Student: The target is a bacterial RusA family crossover junction endodeoxyribonuclease.

Target sequence: MGVGFNPIVLPGNPIPKQRPRLSRYGKAYDPQCKEKKDTQLQLYNQWQCGVLKCAIGIDFKFVFHPPKSWSKKRKAACCEYSHTIPCDVDNLVKFYMDCMNGIVFHDDRQVIDITATKTYAMGDGNTKICLRVFDDE

Starting minibinder: QNKERLKEFLEFLKRLKKEMEEEEPNYDEPDPEYEAWYRENGYPPPGLPDLRDFMKKIEKYIKELEKKLQ

Backbone model:
């Protein structure tokens, strides 16, 4: 059975995982290196329980601020009604799980349950992450 | 205990620093696909990653922790 923790709350619009790139010199690089390192530091500061080694569940709530270019009417409608946001929710999960590896858990295989939602809301955007642990038997 | 947690944080910070140093040569210019995603969705593009301010922050934390752990 899962055990609850205080939620992790990361400010700013959620970040979807991007594929690795090749430089003009043929070397692979991560276009999101800064975002990843900023996120890892924030996770480390908010997560005080050490690297978990048990089975875990993760609940993600991804909240985007609507684009500045949208009308007030469109912004309000998208915040009140379910709307397709143009990034894949699995890429959102992937970015944050990559950041959590080595901080919250040791190995992706520990994650046995995931829920995730993405929505618009007025405000600055955020990502809320709730961890659950399952005792090994 | 307090010192054990500080040692863990120090090791974590040293790991972040090492990873950033290994990545640095790859950021000659903004990534056009990543930039385009932001622009197409009406968000400000991230631009060229400015890792200098982040590295300064990390090095400051490392110095402070090493002093506490002397």
């Amino acid at each position: 059975m899962g055990v609850g923790f205080n939620p992790i709350v990361l400010p700013g619009n959620p970040i979807p995982k991007q594929r690795p790139r090749l430089s003009r010199y043929g070397k692979a690089y991560d276009p999101q290196c800064k975002e990843k390192k900023d996120t890892q530091l924030q996770l480390y500061n908010q997560w005080q329980c050490g690297v978990l080694k048990c089975a875990i569940g993760i609940d993600f709530k991804f909240v985007f601020h609507p684009p500045k270019s949208w009308s007030k009417k469109r912004k309000a409608a998208c915040c009140e009604y379910s709307h397709t946001i143009p990034c894949d929710v699995d890429n959102l999960v992937k970015f944050y799980m990559d950041c959590m590896n080595g901080i919250v858990f040791h190995d992706d295989r520990q994650v046995i349950d995931i829920t995730a939602t993405k929505t618009y809301a007025m405000g600055d955007g955020n990502t809320k992450i709730c961890l659950r642990v399952f005792d090994d038997e | 205990q307090n010192k054990e947690r500080l040692k863990e944080f120090l090791e974590f910070l040293k790991r972040l620093k090492k990873e950033m140093e290994e990545e640095e040569p790859n950021y000659d210019e903004p990534d056009p696909e990543y930039e385009a995603w932001y622009r197409e969705n009406g968000y400000p593009p991230p631009g060229l990653p400015d890792l200098r301010d982040f590295m300064k922050k990390i090095e400051k934390y490392i110095k402070e922790l090493e002093k506490k752990l002397q």

Tutor: All structures and outcomes here are computed predictions, not measurements.

Student: What do the binder edits Tyr34Thr and Asn41Asp do?

Tutor: The variant is predicted to bind far worse than the starting design, our reference. In the binder's second helix, Tyr34 lies against target Gln18, Pro31 and Gln32 and hydrogen-bonds to Glu35, while Asn41 touches target Pro86. The variant has no reliable placement, so its contacts are unknown.

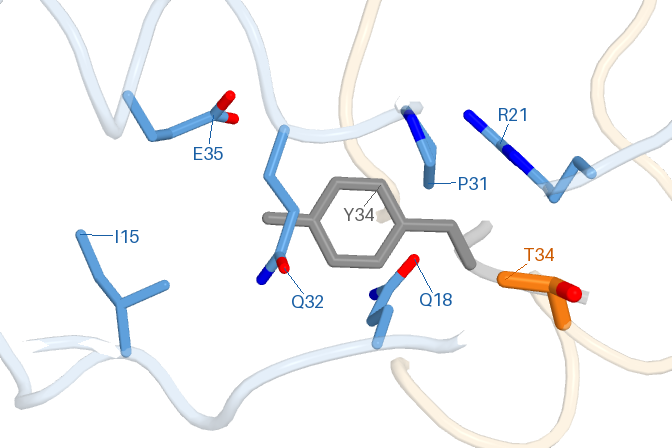
Tyr34Thr near target Gln18, Pro31 and Glu35, with the old side chain gray, the new orange and target residues blue. Throughout, dashed lines are the polar contacts of just the one model drawn; a bond that most other predictions lack is treated as absent in the text.

Student: And Asn26His with Tyr34Ala?

Tutor: The calculation strongly disfavors it, again leaving the pose uncertain. Asn26, in the first helix, rests on target Lys27 and Tyr29. Both variants shrink binder Tyr34, perhaps giving up its contacts with nothing in return.

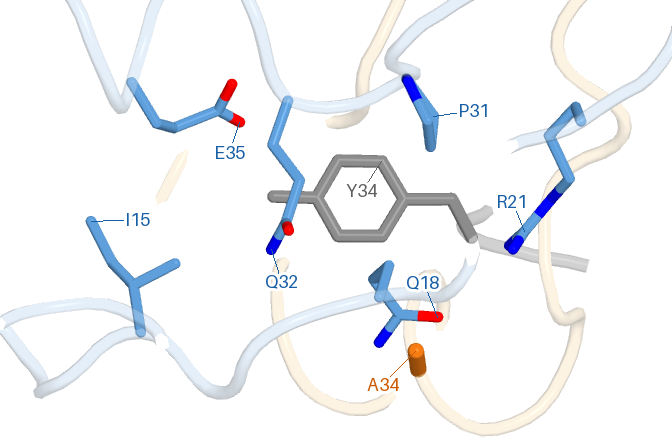
Tyr34Ala near target Gln18, Pro31 and Glu35.

Student: What about Asn26Tyr and Asn41Gln?

Tutor: This variant is predicted to bind far better and becomes the reference. Tyr26 keeps target Lys27 and Tyr29 and adds Ser23, plausibly because a ring covers more of that strand surface. Gln41 still touches target Pro86. Neighboring contacts also change, and neither edit can take sole credit.

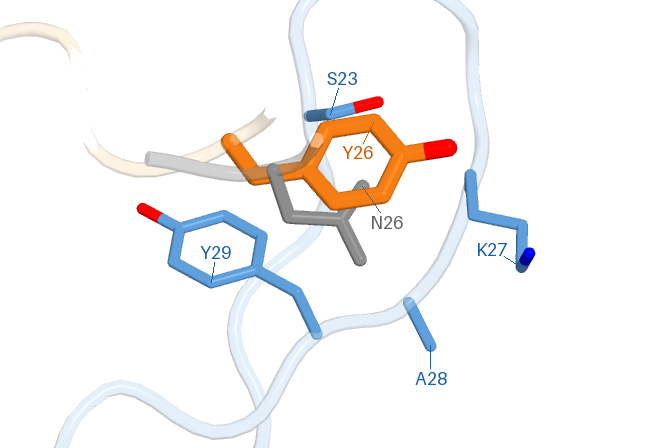
Asn26Tyr beside target Ser23, Lys27 and Tyr29.

Student: How about Lys17Tyr, Arg39Glu and Phe54Tyr?

Tutor: The predicted effect is positive, and all three carry forward. Binder positions 17 and 39 have no persistent target contact before or after. In the third helix, Tyr54 preserves the ring's packing on target Lys34, Lys37 and Asp38 and adds a hydrogen bond to Asp38, the likeliest source of the gain.

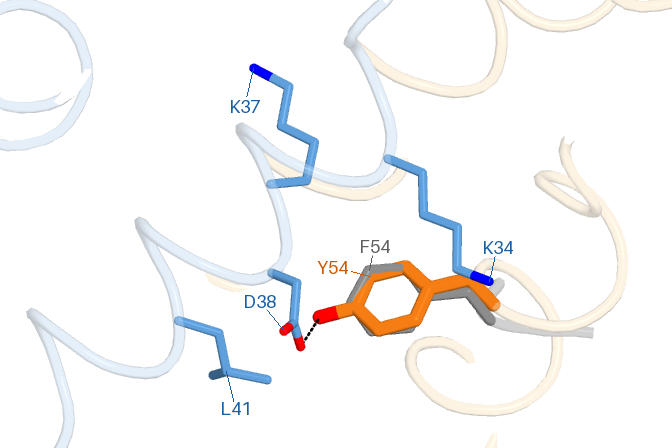
Phe54Tyr beside target Lys34, Lys37 and Asp38.

Student: What happens with Phe9Arg and Tyr34Glu?

Tutor: They are predicted to weaken binding greatly, and no dependable pose emerges. Phe9, in the first helix, sits on target Leu41 and Tyr44, a hydrophobic patch that probably suits a charge poorly. The Tyr34 ring goes too, so the effects cannot be separated.

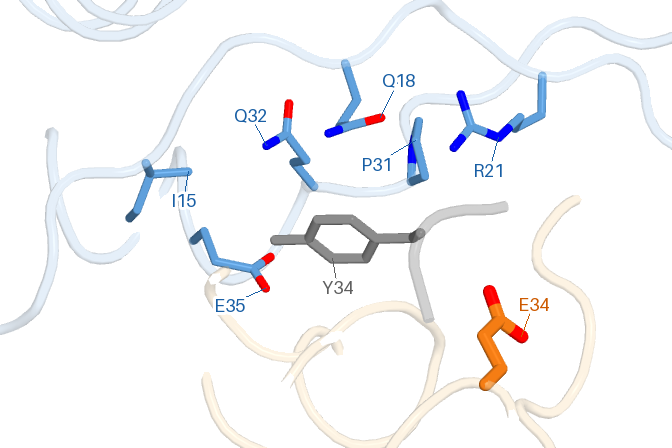
Tyr34Glu near target Gln18, Gln32 and Glu35.

Student: And Tyr27Arg with Ile58Tyr?

Tutor: This pair is heavily disfavored by the calculation, with no trustworthy placement. Binder loop residue Tyr27 nestles against target Tyr29, Pro31 and Cys33 and hydrogen-bonds to the backbone there; a charged side chain may fit badly. Ile58 only grazes target Leu41.

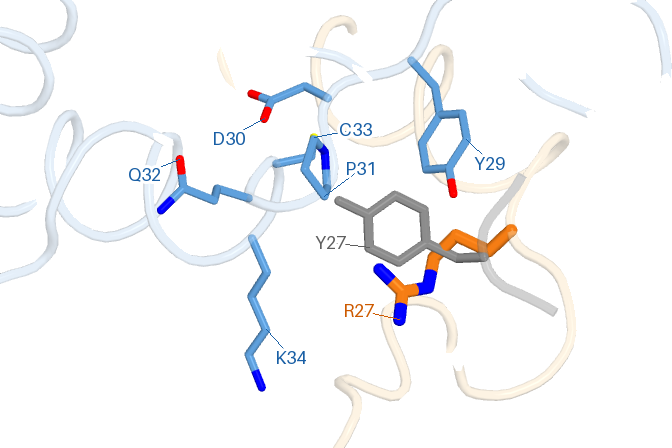
Tyr27Arg near target Tyr29, Pro31 and Cys33.

Student: What about Glu23Asp, Gln41Gly and Tyr54Lys?

Tutor: The predicted effect is strongly negative, and the pose is unresolved. Glu23, in the first helix, hydrogen-bonds to the backbone of target Asp30, which aspartate may not reach. Glycine removes the side chain contacting target Pro86, and Lys54 replaces a ring with positive charge near two target lysines. Any could contribute.

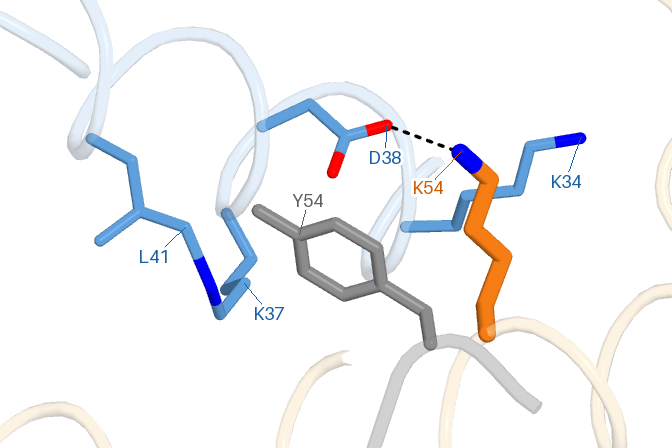
Tyr54Lys near target Lys34, Lys37 and Asp38.

Student: How do Tyr43Arg and Pro44Gly fare?

Tutor: They are predicted to strengthen binding, giving a new reference. Binder loop residue Tyr43 contacts target Asn13, His65 and Pro67; Arg43 instead forms a salt bridge with target Glu35, which loses its hydrogen bond to binder Tyr34. Position 44 has no lasting contact either way, though glycine may let the loop rearrange.

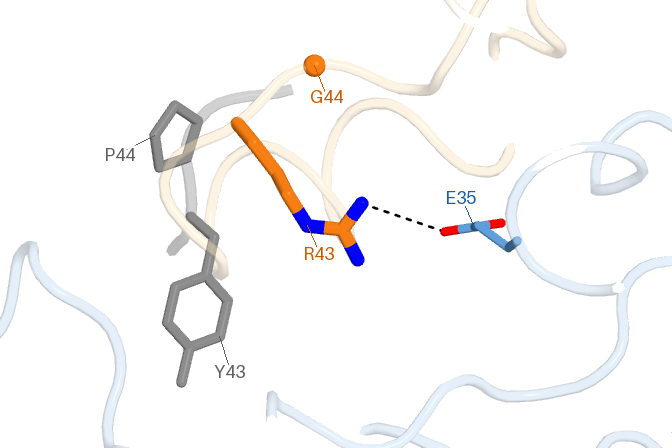
Tyr43Arg and Pro44Gly, shown with target Glu35.

Student: What of Trp37Met, Tyr38Arg and Tyr54Asp?

Tutor: The variant is predicted to bind much worse, and its pose shifts. Binder position 37 leaves target Ile15 and Pro16 for Gln18. Arg38 trades hydrogen bonds to target Gln18 and Glu35 for a Glu35 salt bridge. Asp54 pairs with target Lys34 and Lys37 but sits near the like-charged Asp38. The new salt bridges apparently cannot replace three aromatic side chains.

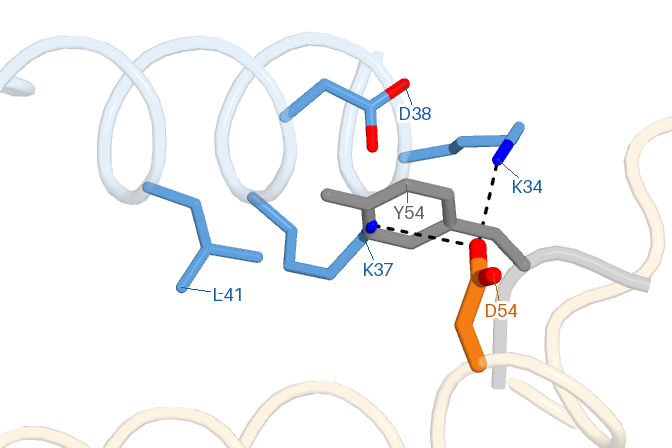
Tyr54Asp near target Lys34, Lys37 and Asp38.

Student: And Tyr26Lys with Glu29Asp?

Tutor: Predicted binding is about the same, so the reference stays. Lys26 rests on target Tyr29 in place of Ser23 and Lys27. Asp29 loses a backbone hydrogen bond to that tyrosine, but binder Asp28 gains one, which may compensate. A ring at 26 seems dispensable here.

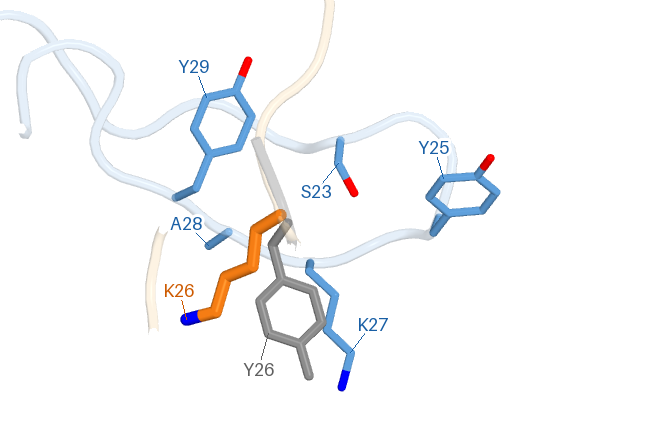
Tyr26Lys beside target Ser23, Lys27 and Tyr29.

Student: What do Tyr27Lys and Leu51Val do?

Tutor: The calculation strongly disfavors them. Lys27 keeps none of the tyrosine's contacts, and the binder shifts. In the third helix, Leu51 spans target Cys33 and Lys34, whereas valine reaches only Lys34. As with arginine, positive charge at binder position 27 looks unsuitable, though neither was tried alone.

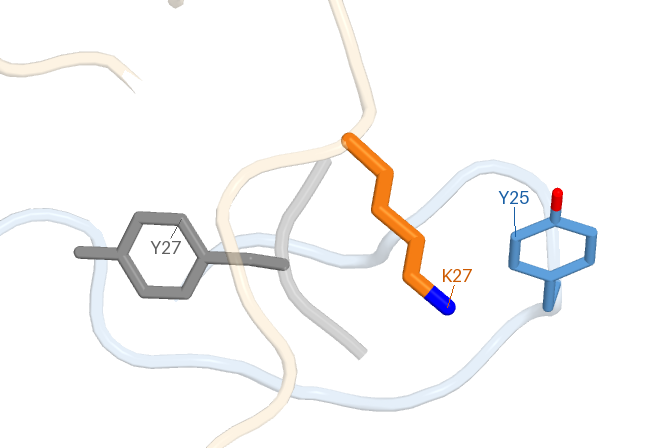
Tyr27Lys, shown with target Tyr25.

Student: How about Gln41Arg and Leu51Ile?

Tutor: They are predicted to weaken binding sharply. In the reference, Gln41 hydrogen-bonds to target Asn13, which arginine merely brushes. Ile51 retains target Cys33 but loses Lys34, suggesting that leucine's shape matters as well as its hydrophobicity.

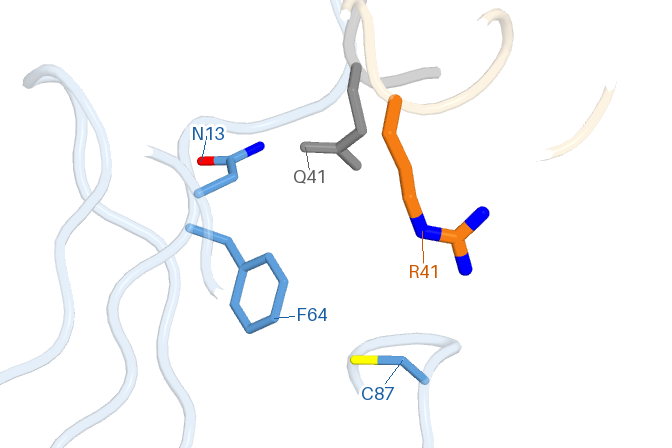
Gln41Arg near target Asn13, Phe64 and Cys87.

Student: And Tyr27Met, Tyr34Glu and Arg43Lys?

Tutor: The predicted effect is roughly neutral, and the reference stands. Met27 keeps only target Tyr29, and Lys43 loses the salt bridge to target Glu35. Glu34 exchanges packing on target Gln18 for a salt bridge with Arg21, perhaps offsetting those losses. So neither tyrosine is indispensable in this combination.

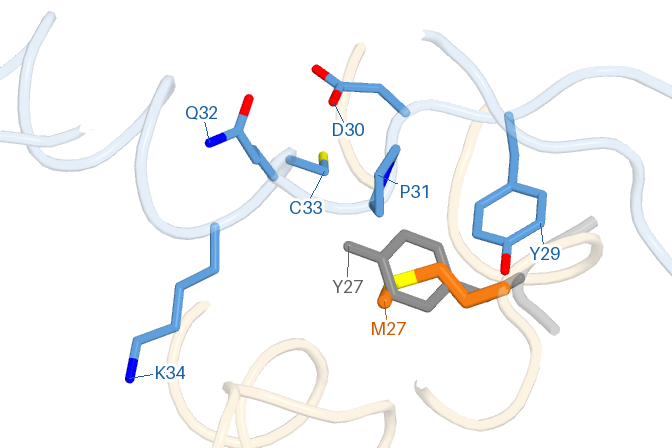
Tyr27Met near target Tyr29, Pro31 and Cys33.

Student: What about Tyr34Glu with Asp50Ala?

Tutor: This variant is favored by the calculation and becomes the reference. Glu34 again pairs with target Arg21, while binder position 50 only skims target Lys34 before and after. Binder Glu40 also gains a hydrogen bond to target Ser69. The salt bridge is a plausible cause, and in hindsight Phe9Arg is the likelier culprit in its earlier pairing with Tyr34Glu, although the reference differed.

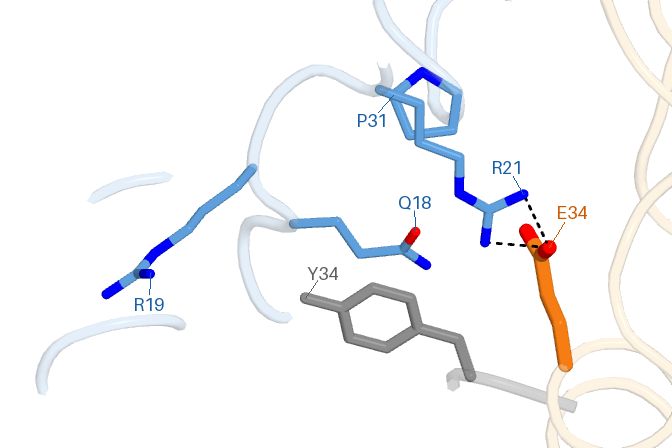
Tyr34Glu beside target Gln18 and Arg21.

Student: What happens with Asp28Glu and Asp53Ala?

Tutor: Predicted binding is essentially unchanged, and neither edit is kept. In the binder loop, Glu28 preserves the salt bridge to target Arg24 and the contacts with Tyr29, adding Ser23. Either acid seems to serve. Binder position 53 makes no sustained contact with either side chain.

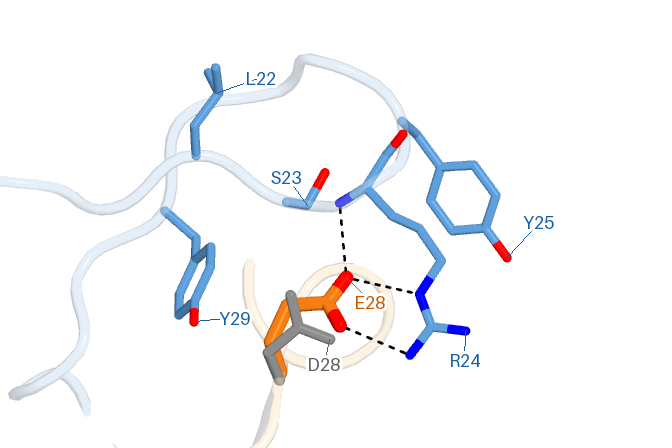
Asp28Glu beside target Ser23, Arg24 and Tyr29.

Student: And Glu23Arg with Leu51Gln?

Tutor: The variant is predicted to bind far worse. Arg23 loses both the hydrogen bond to target Asp30's backbone and the packing on Cys33. Gln51 touches target Cys33 but not Lys34, a partial fit, as with the other leucine replacements.

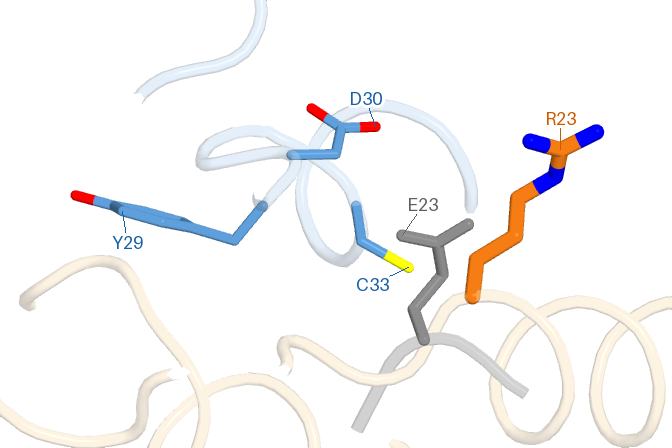
Glu23Arg near target Tyr29, Asp30 and Cys33.

Student: Which design comes out best overall?

Tutor: The reference carrying Lys17Tyr, Asn26Tyr, Tyr34Glu, Arg39Glu, Asn41Gln, Tyr43Arg, Pro44Gly, Asp50Ala and Phe54Tyr. It is predicted to bind far better than the start, with a confidently modelled interface.

Its sequence: QNKERLKEFLEFLKRLYKEMEEEEPYYDEPDPEEEAWYEEQGRGPPGLPALRDYMKKIEKYIKELEKKLQ

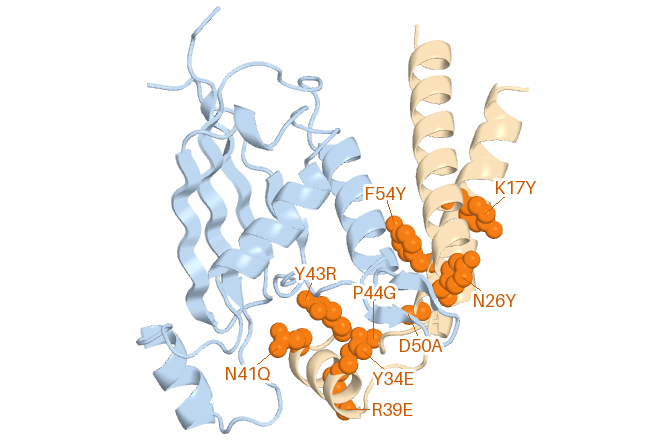
The whole final complex, target pale blue and binder pale orange, with side chains that differ from the start as orange spheres.

Student: What does this target want from a binder?

Tutor: The predictions favor nonpolar and aromatic side chains along the target helix from Cys33 to Tyr44: binder Phe9, Phe12, Leu16, Met20, Leu51 and Tyr54, whose hydroxyl reaches target Asp38. Binder Tyr27 and Glu23 hold the target backbone around Asp30, and Trp37 covers target Pro16.

Acids at binder positions 19, 28 and 34 meet target Lys37, Arg24 and Arg21. Binder Gln41 and Arg43 hydrogen-bond around target Asn13, with Arg43 no longer paired to Glu35. Position 26 accepts tyrosine or lysine.

The predictions argue against positive charge at binder positions 9, 23, 27 and 41, either charge at 54, small side chains at 34, and replacing Leu51. Because edits always came in groups, each of these preferences is an inference.